How do you get a small helical protein to hold on to a surface where greasy side chains lie among arginines and flexible loops? Nonpolar groups gain from being covered, while polar groups give up water on burial and need a partner in return. That is the problem posed by this site on a site-specific integrase from Streptosporangiaceae (the sequence may be just one domain), and the binder is a 63-residue minibinder.

Target sequence: MAARRGGASVPRGRCIALIPYYAGARISEVVRLDTDDVQLSARKGRLRLYGKCGKFREVDIHPQLRAELQLWLDEHPNWPNADGNRALFLAVELP

Starting binder: MSEDERYFVRMVMNVAEEFRDYPISPEHRARFDRLMRKLREEGSVEAANEMLAFLVKIMLENQ

Modelled complex:
């Protein structure tokens, strides 16, 4: 028994949990996030959250969430289904 | 329930499964099991948000 898929996806799950908590994101906003909605600089980050009718707001990213997003973005290109997929949270085993 | 909400609930179920191996105290294990059962039985946004709030709590405690 050697498979440890969860280890590679841990930053993903932590980001999914922390965005609603720190950014006050609605569920629809989390599921609609694309990679270009996350802007990380050396010490700061901003997150674009899209509501209805194409409107959006930007929020500052808490330092803990920034660290997790950086880890996840570093792994995102290596994730299954990353090729050509703009979604921040790539599906793993969703129908 | 909307398509986005169904997707979110399924996403939280997947995330919670990853946390089964996360090191947590015995006192938190019982609560995790109850929240997981509620999430599986109800499949609701409310149950998903309760699970996420708990997962955030244990992540912050393990820092």
């Amino acid at each position: 028994m050697a498979a440890r898929r969860g280890g590679a996806s841990v930053p993903r799950g932590r980001c999914i949990a922390l965005i609603p908590y720190y950014a006050g994101a609605r569920i629809s906003e989390v599921v609609r996030l694309d990679t270009d909605d996350v802007q990380l600089s050396a010490r700061k980050g901003r997150l674009r959250l899209y509501g209805k009718c194409g409107k959006f707001r930007e929020v500052d990213i808490h330092p803990q969430l920034r660290a997790e997003l950086q880890l996840w973005l570093d792994e995102h290109p290596n994730w299954p289904n990353a090729d050509g997929n703009r979604a921040l949270f790539l599906a793993v085993e969703l129908p | 329930m909307s398509e986005d909400e169904r997707y979110f609930v399924r996403m939280v179920m997947n995330v919670a499964e990853e946390f089964r191996d996360y090191p947590i105290s015995p006192e938190h294990r019982a609560r995790f099991d109850r929240l997981m059962r509620k999430l599986r039985e109800e499949g609701s946004v409310e149950a998903a948000n309760e699970m996420l709030a708990f997962l955030v709590k244990i992540m912050l405690e393990n820092q």

All structures and binding effects here come from calculation, and none has been measured. At the start, the binder's first helix lies against target G13, I16, I27, S28, V31 and R32, while its third helix reaches R14, A17, L18, Y21 and I27. Each mutant is compared with the template, meaning the best design up to that point. Changes always refer to binder residues.

Y7K, in the first helix, is computed to be favorable. The tyrosine rests against target V31, and the lysine only grazes it, so extra contact does not explain the gain. Lysine generally suits a helix better than tyrosine and can keep its charge in water, which may help here. Y7K goes into the template.

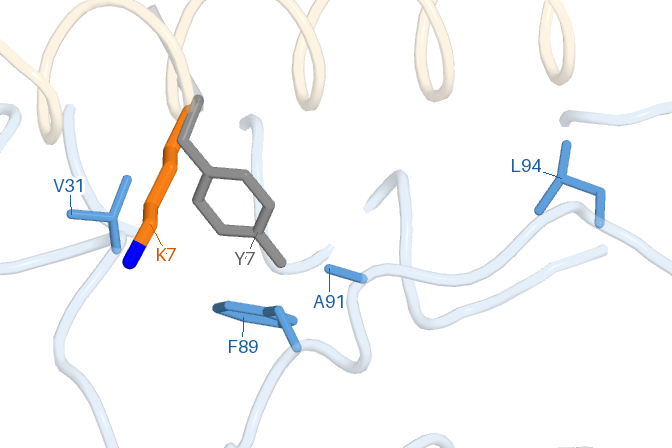
Y7K beside target V31, F89 and L94, with the old side chain gray, the new one orange and target residues blue, as in all the close-ups. In every panel, a dashed line is a polar contact in that particular model; only those that persist from model to model count as bonds in the text.

Y22K, in the loop after the first helix, makes no real difference to the calculation. The tyrosine's contact with target A8 gives way to a faint one with V10. Elsewhere, binder M11 gains target F89 while binder E18 loses its salt bridge to target R12, and these shifts may offset each other. The template keeps Y22.

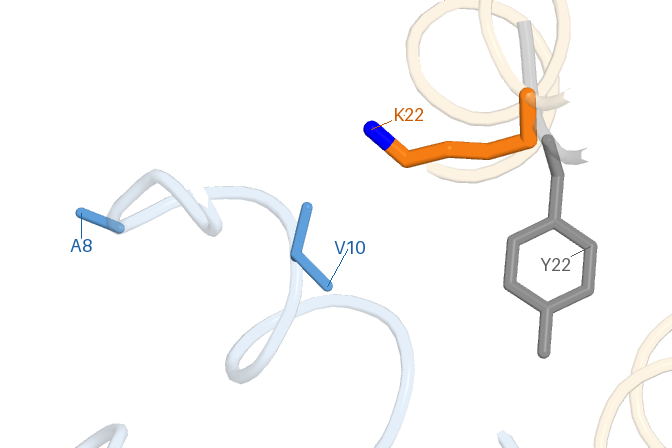
Y22K with target A8 and V10.

F19E is also computed to be about neutral. At this first-helix position, phenylalanine contacts target A8 and glutamate contacts S9, and the bridge from binder E18 to target R12 again disappears. Swapping a ring for a charge is chemically drastic, so its tolerance suggests a spot with access to water. F19 stays.

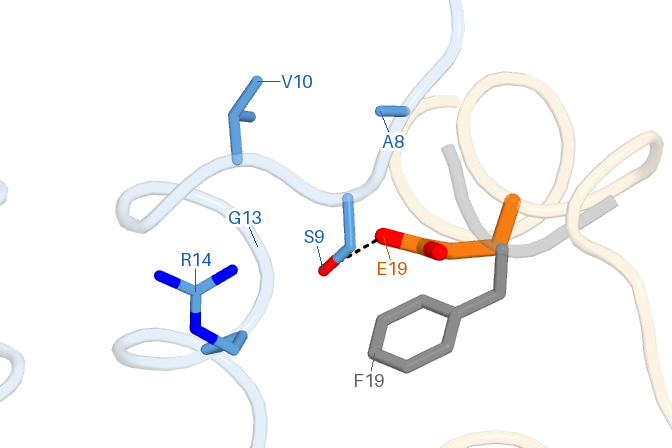
F19E near target A8, S9, V10, G13 and R14.

The calculation favors N14A. Both side chains only brush target R12, V92 and L94 from the first helix, so the contacts show no obvious cause. Alanine is a much better helix former, and it probably helps to remove an amide from beside two nonpolar target residues. The template now carries Y7K and N14A.

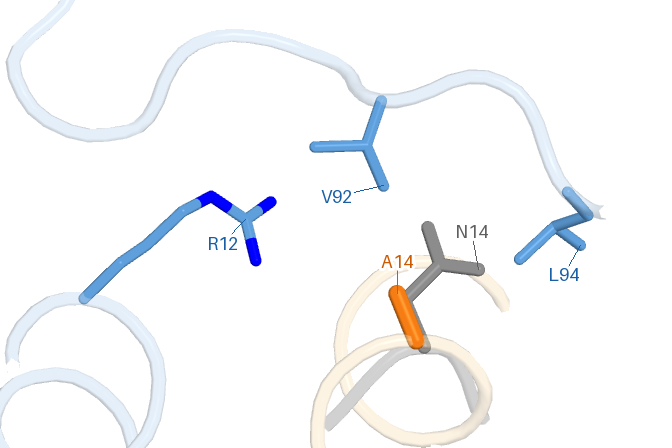
N14A facing target R12, V92 and L94.

I24T is computed to be unfavorable and is dropped. Neither residue at this loop position has a lasting contact with the target. Nearby, binder E18 gains a backbone-to-backbone hydrogen bond with target G7, and binder F19 leaves target S9. The effect looks indirect, perhaps because isoleucine supports the binder's own fold better than the more polar threonine.

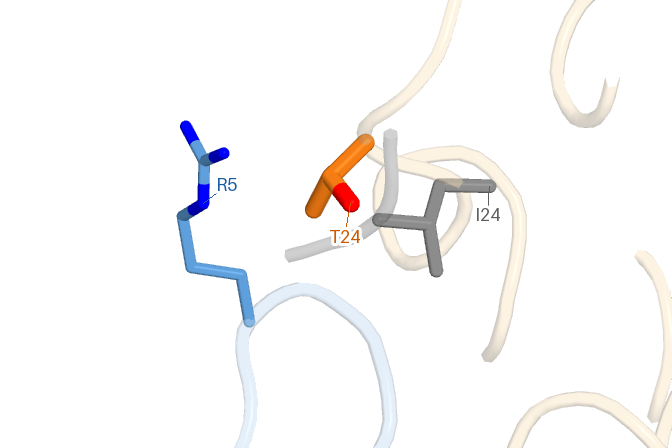
I24T with target R5.

F19L is strongly disfavored by the calculation. The ring's contact with target S9 becomes a glancing one between leucine and V10. Binder E18 takes up S9, and far off in the third helix, binder V45 loses target I27, hinting that the whole binder sits differently. Since glutamate is tolerated here on an earlier template, losing the ring is not a sufficient explanation; leucine's branched shape may be the trouble. F19 remains.

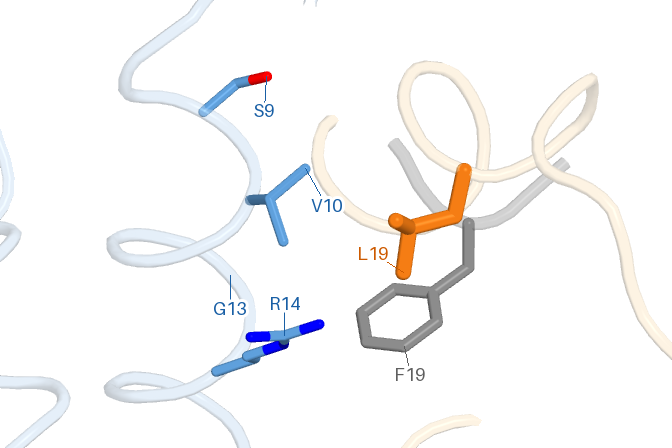
F19L near target S9, V10, G13 and R14.

A14D comes out as unfavorable, so alanine stays. Where alanine lightly skirts target R12, V92 and L94, aspartate presses against V92 and forms no salt bridge with R12. An unpaired carboxylate beside valine is probably costly, and aspartate is a poor helix former. Like asparagine, it does worse here than a plain methyl group.

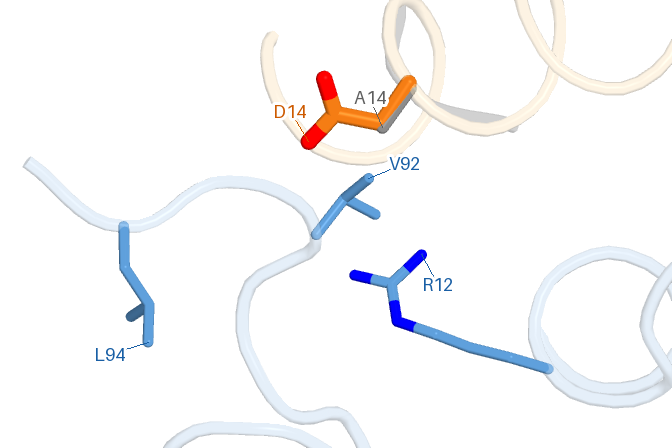
A14D facing target R12, V92 and L94.

Together, M13K, E18Q and F19L are computed to be highly unfavorable. The mutant cannot be placed reliably on the target, leaving no new contacts to read. In the template, binder M13 has no stable target partner and F19 touches target S9, while E18 lies against target V10, pairs with R12 and hydrogen-bonds to the G13 backbone. F19L is damaging alone and could account for the result, but the other two are not cleared. None is kept.

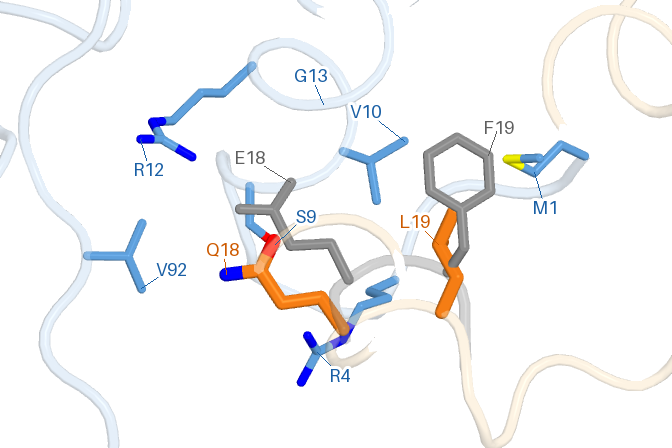
E18Q and F19L with target residues including S9, V10, R12 and G13.

E18Q by itself is disfavored. The glutamate's contacts with target V10, R12 and G13 are replaced by a hydrogen bond to S9, and binder F19 loses its contact with that serine. A neutral amide cannot form the salt bridge, but that bridge also vanishes in earlier neutral mutants, so the cost more likely comes from losing the whole set of interactions. The template is unchanged.

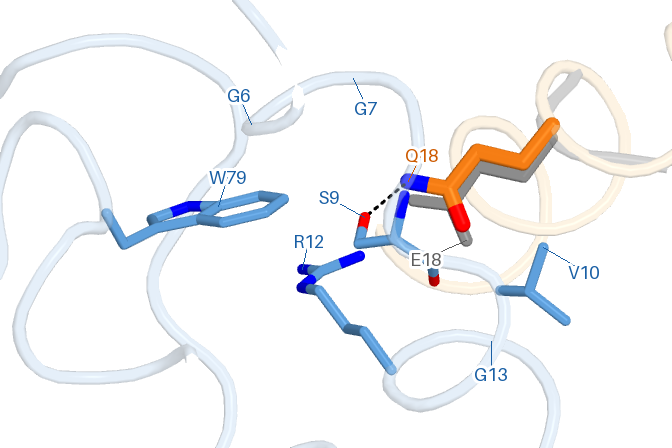
E18Q among target residues including S9, V10, R12 and G13.

The combination of E17M, E18Q and M36R is computed to be favorable. In the first helix, E17 has no regular target partner, whereas methionine reaches target L94 and P95. Q18 gives up the glutamate's contacts and this time lies against target S9 and V92. Position 36, in the second helix, stays off the target with either side chain. Binder L52 also gains target I16, and binder F19 loses S9.

A flexible nonpolar side chain covering leucine and proline is an appealing explanation, especially as E18Q alone is unfavorable. Still, neither E17M nor M36R is tested separately, so the credit belongs to the group. All three join the template.

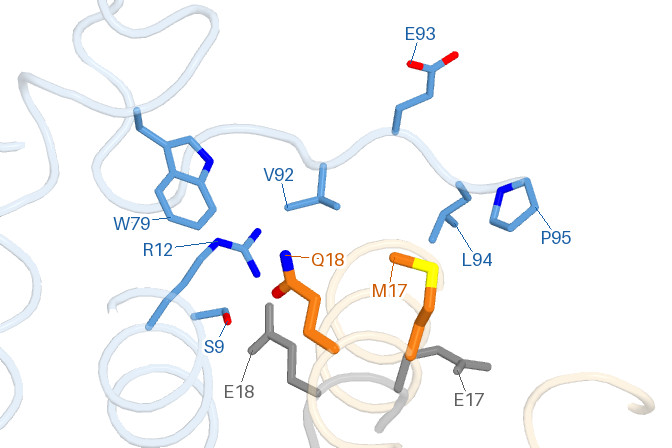
E17M and E18Q with target residues including S9, V92, L94 and P95.

Y22W leaves the computed result essentially level. In this template the tyrosine touches target V10 and hydrogen-bonds to R14; tryptophan contacts A8 instead, and binder M17 slips off target L94. With lysine also tolerated earlier, this loop position appears permissive and its hydrogen bond dispensable. Y22 is retained.

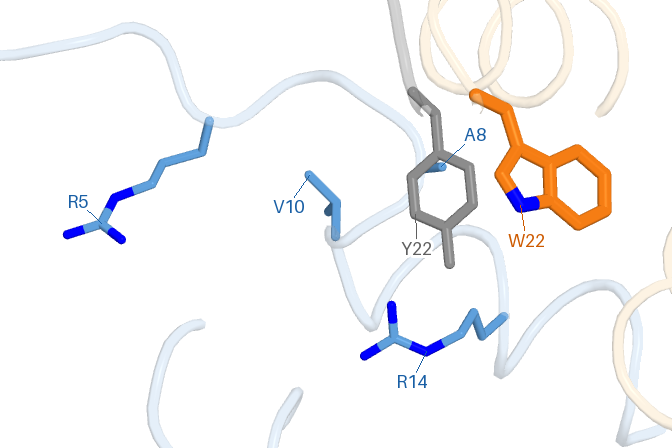
Y22W near target R5, A8, V10 and R14.

The calculation disfavors E5V, which is discarded. Both residues only skim target I27 from the start of the first helix. Binder M17 loses target L94, but Y22W does that without penalty, so the contacts explain little. Glutamate suits a helix's N-terminal end, and beta-branched valine may make that end less stable.

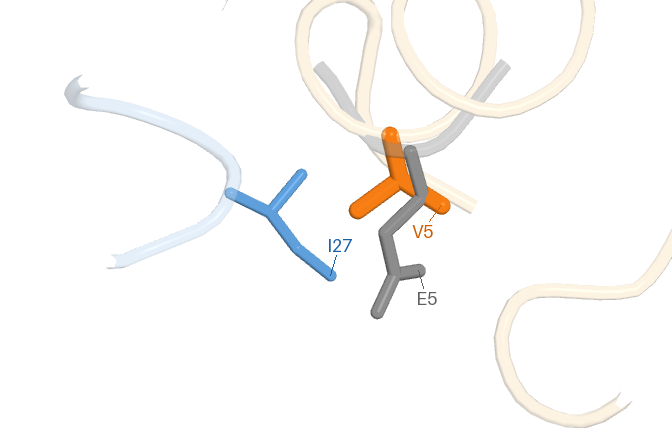
E5V beside target I27.

D4Y, L55F and Q63L together are heavily disfavored, and the calculation finds no dependable binding arrangement. In the template, binder D4 sits against target S28 and V31 and forms a salt bridge with R32. Binder L55 is in marginal contact with target A17, and the terminal Q63 hydrogen-bonds to target Q64. The changes remove polar pairings at both ends of the binder and add bulk to the third helix. Any of them could be responsible, and all are dropped.

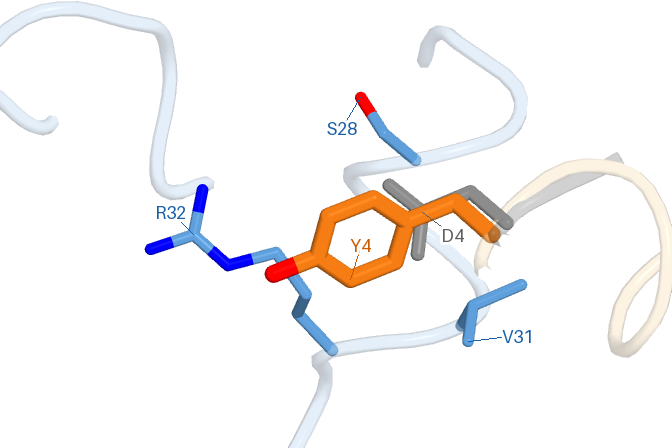
D4Y with target S28, V31 and R32.

For M17L, L52M and L60E, the computed effect is very unfavorable, again with no trustworthy model of the complex. All three alter nonpolar contacts: binder M17 with target L94 and P95, L52 with target I16 and A17, and L60 with target Y21. A charge against the tyrosine ring is a plausible culprit, though the other two reshape side chains that already fit. The template stands.

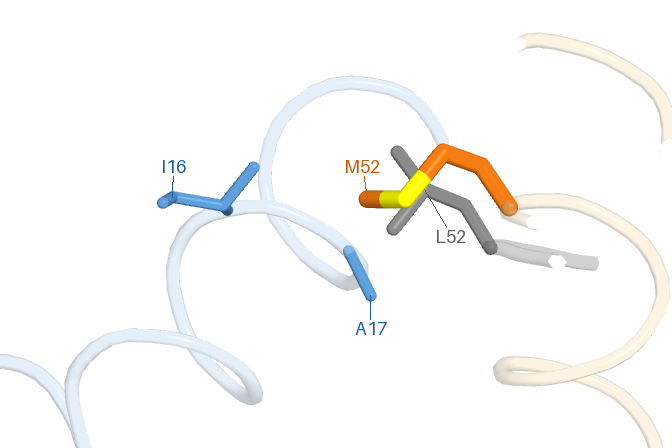
L52M with target I16 and A17.

A mutant carrying R10E, M11Y and Y22F is strongly disfavored and yields no reliable placement. In the template, binder R10 just reaches target L94, Y22 contacts target V10 and R14, and M11 nestles among target I16, V31 and F89. Position 22 accepts other substitutions, so I suspect the rigid tyrosine fits poorly where methionine can bend. The charge reversal at position 10 cannot be excluded, and none of the three is kept.

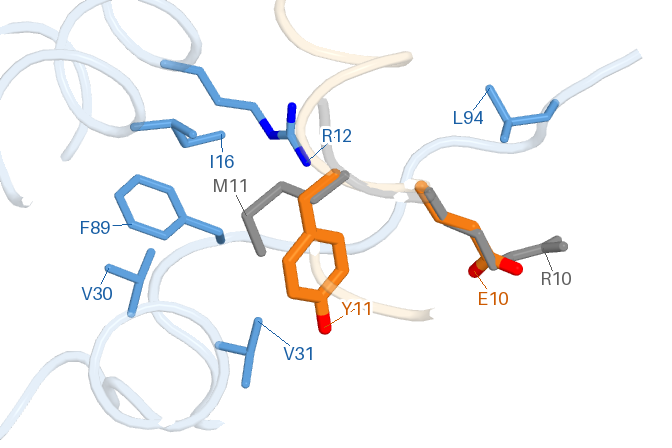
M11Y and R10E laid onto the template's pose, with target R12, I16, V30, V31, F89 and L94.

F8Y is neither favored nor disfavored to any clear degree. Both rings lie against target I27 from the first helix. The aromatic surface presumably does the work, with room for a hydroxyl but no reward for it. The template keeps F8.

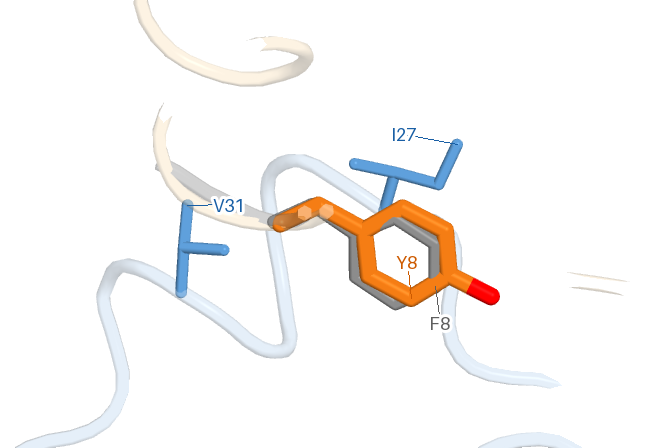
F8Y beside target I27 and V31.

V56S is computed to be highly unfavorable. From the third helix, valine fits against target A17 and Y21, while serine makes only weak contact with those and L18. Binder M59 gains target A17, binder L60 gains target Y22, and binder Q63 stays beside target Q64 but loses the hydrogen bond. A small polar side chain probably leaves this nonpolar patch underfilled, and the neighbors' adjustments do not compensate. V56 stays.

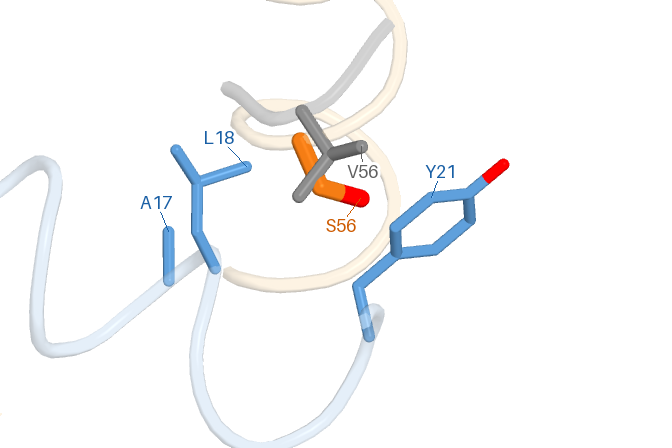
V56S facing target A17, L18 and Y21.

With R10S, the calculation is practically indifferent. The arginine's slight contact with target L94 disappears, as does the contact between binder M17 and target P95. This first-helix position seems peripheral, needing neither length nor positive charge. The template retains R10.

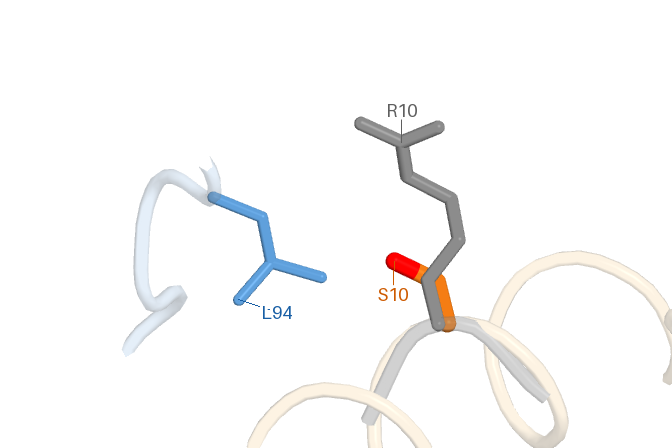
R10S near target L94.

L52Q is disfavored by a wide margin and is not adopted. Leucine covers target I16 and A17. Glutamine hydrogen-bonds to the A17 backbone and touches A17 and P20, but lets go of I16. Binder V45 also loses target I27, and binder M17 loses L94. The new hydrogen bond apparently cannot repay the cost of burying an amide and giving up the leucine's nonpolar fit.

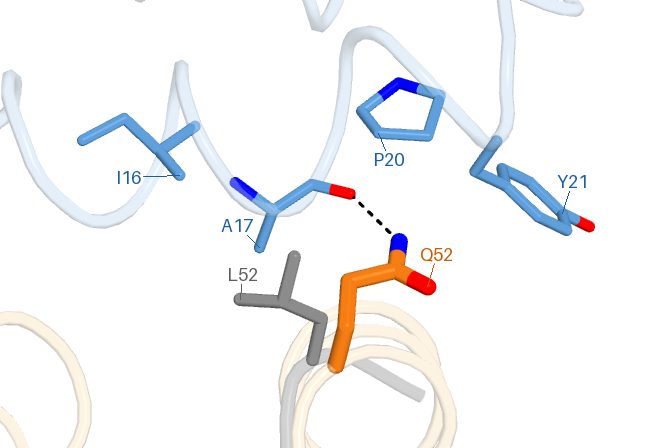
L52Q with target I16, A17, P20 and Y21.

The best design overall carries Y7K, N14A, E17M, E18Q and M36R. It is computed to be far more favorable than the start, and its interface is predicted with confidence.

Final binder: MSEDERKFVRMVMAVAMQFRDYPISPEHRARFDRLRRKLREEGSVEAANEMLAFLVKIMLENQ

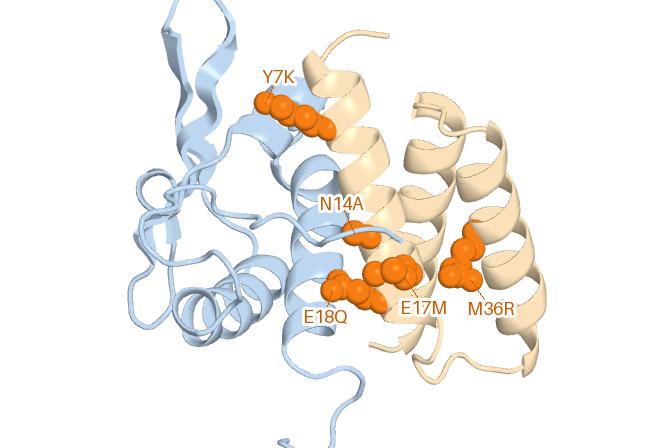
The whole final complex, with the target pale blue, the binder pale orange and side chains that differ from the start as orange spheres.

So what does this target want? The predictions favor a nonpolar face against its helices. The clearest cases are binder L52 on target I16 and A17, and V56 on target A17 and Y21, where the polar replacements tried are very costly. An aromatic ring at position 8 covers target I27, and M11, V15, V45, M59 and L60 extend the nonpolar face. At its ends, binder D4 pairs with target R32 and Q63 with target Q64. Apart from position 8, these supporting roles rest on modelled contacts and grouped changes rather than individual tests.

Toward the target's V92 to P95 loop, the predictions favor a small nonpolar alanine at binder position 14, and M17 with Q18 as part of a set that includes R36. Lysine is preferred to tyrosine at position 7, while positions 10 and 22 allow some freedom. The changes to avoid are polar side chains at 52 and 56, aspartate at 14, leucine at 19 and E18Q on its own. E5 and I24 are also best kept over the replacements tried, even though they make little or no contact with the target.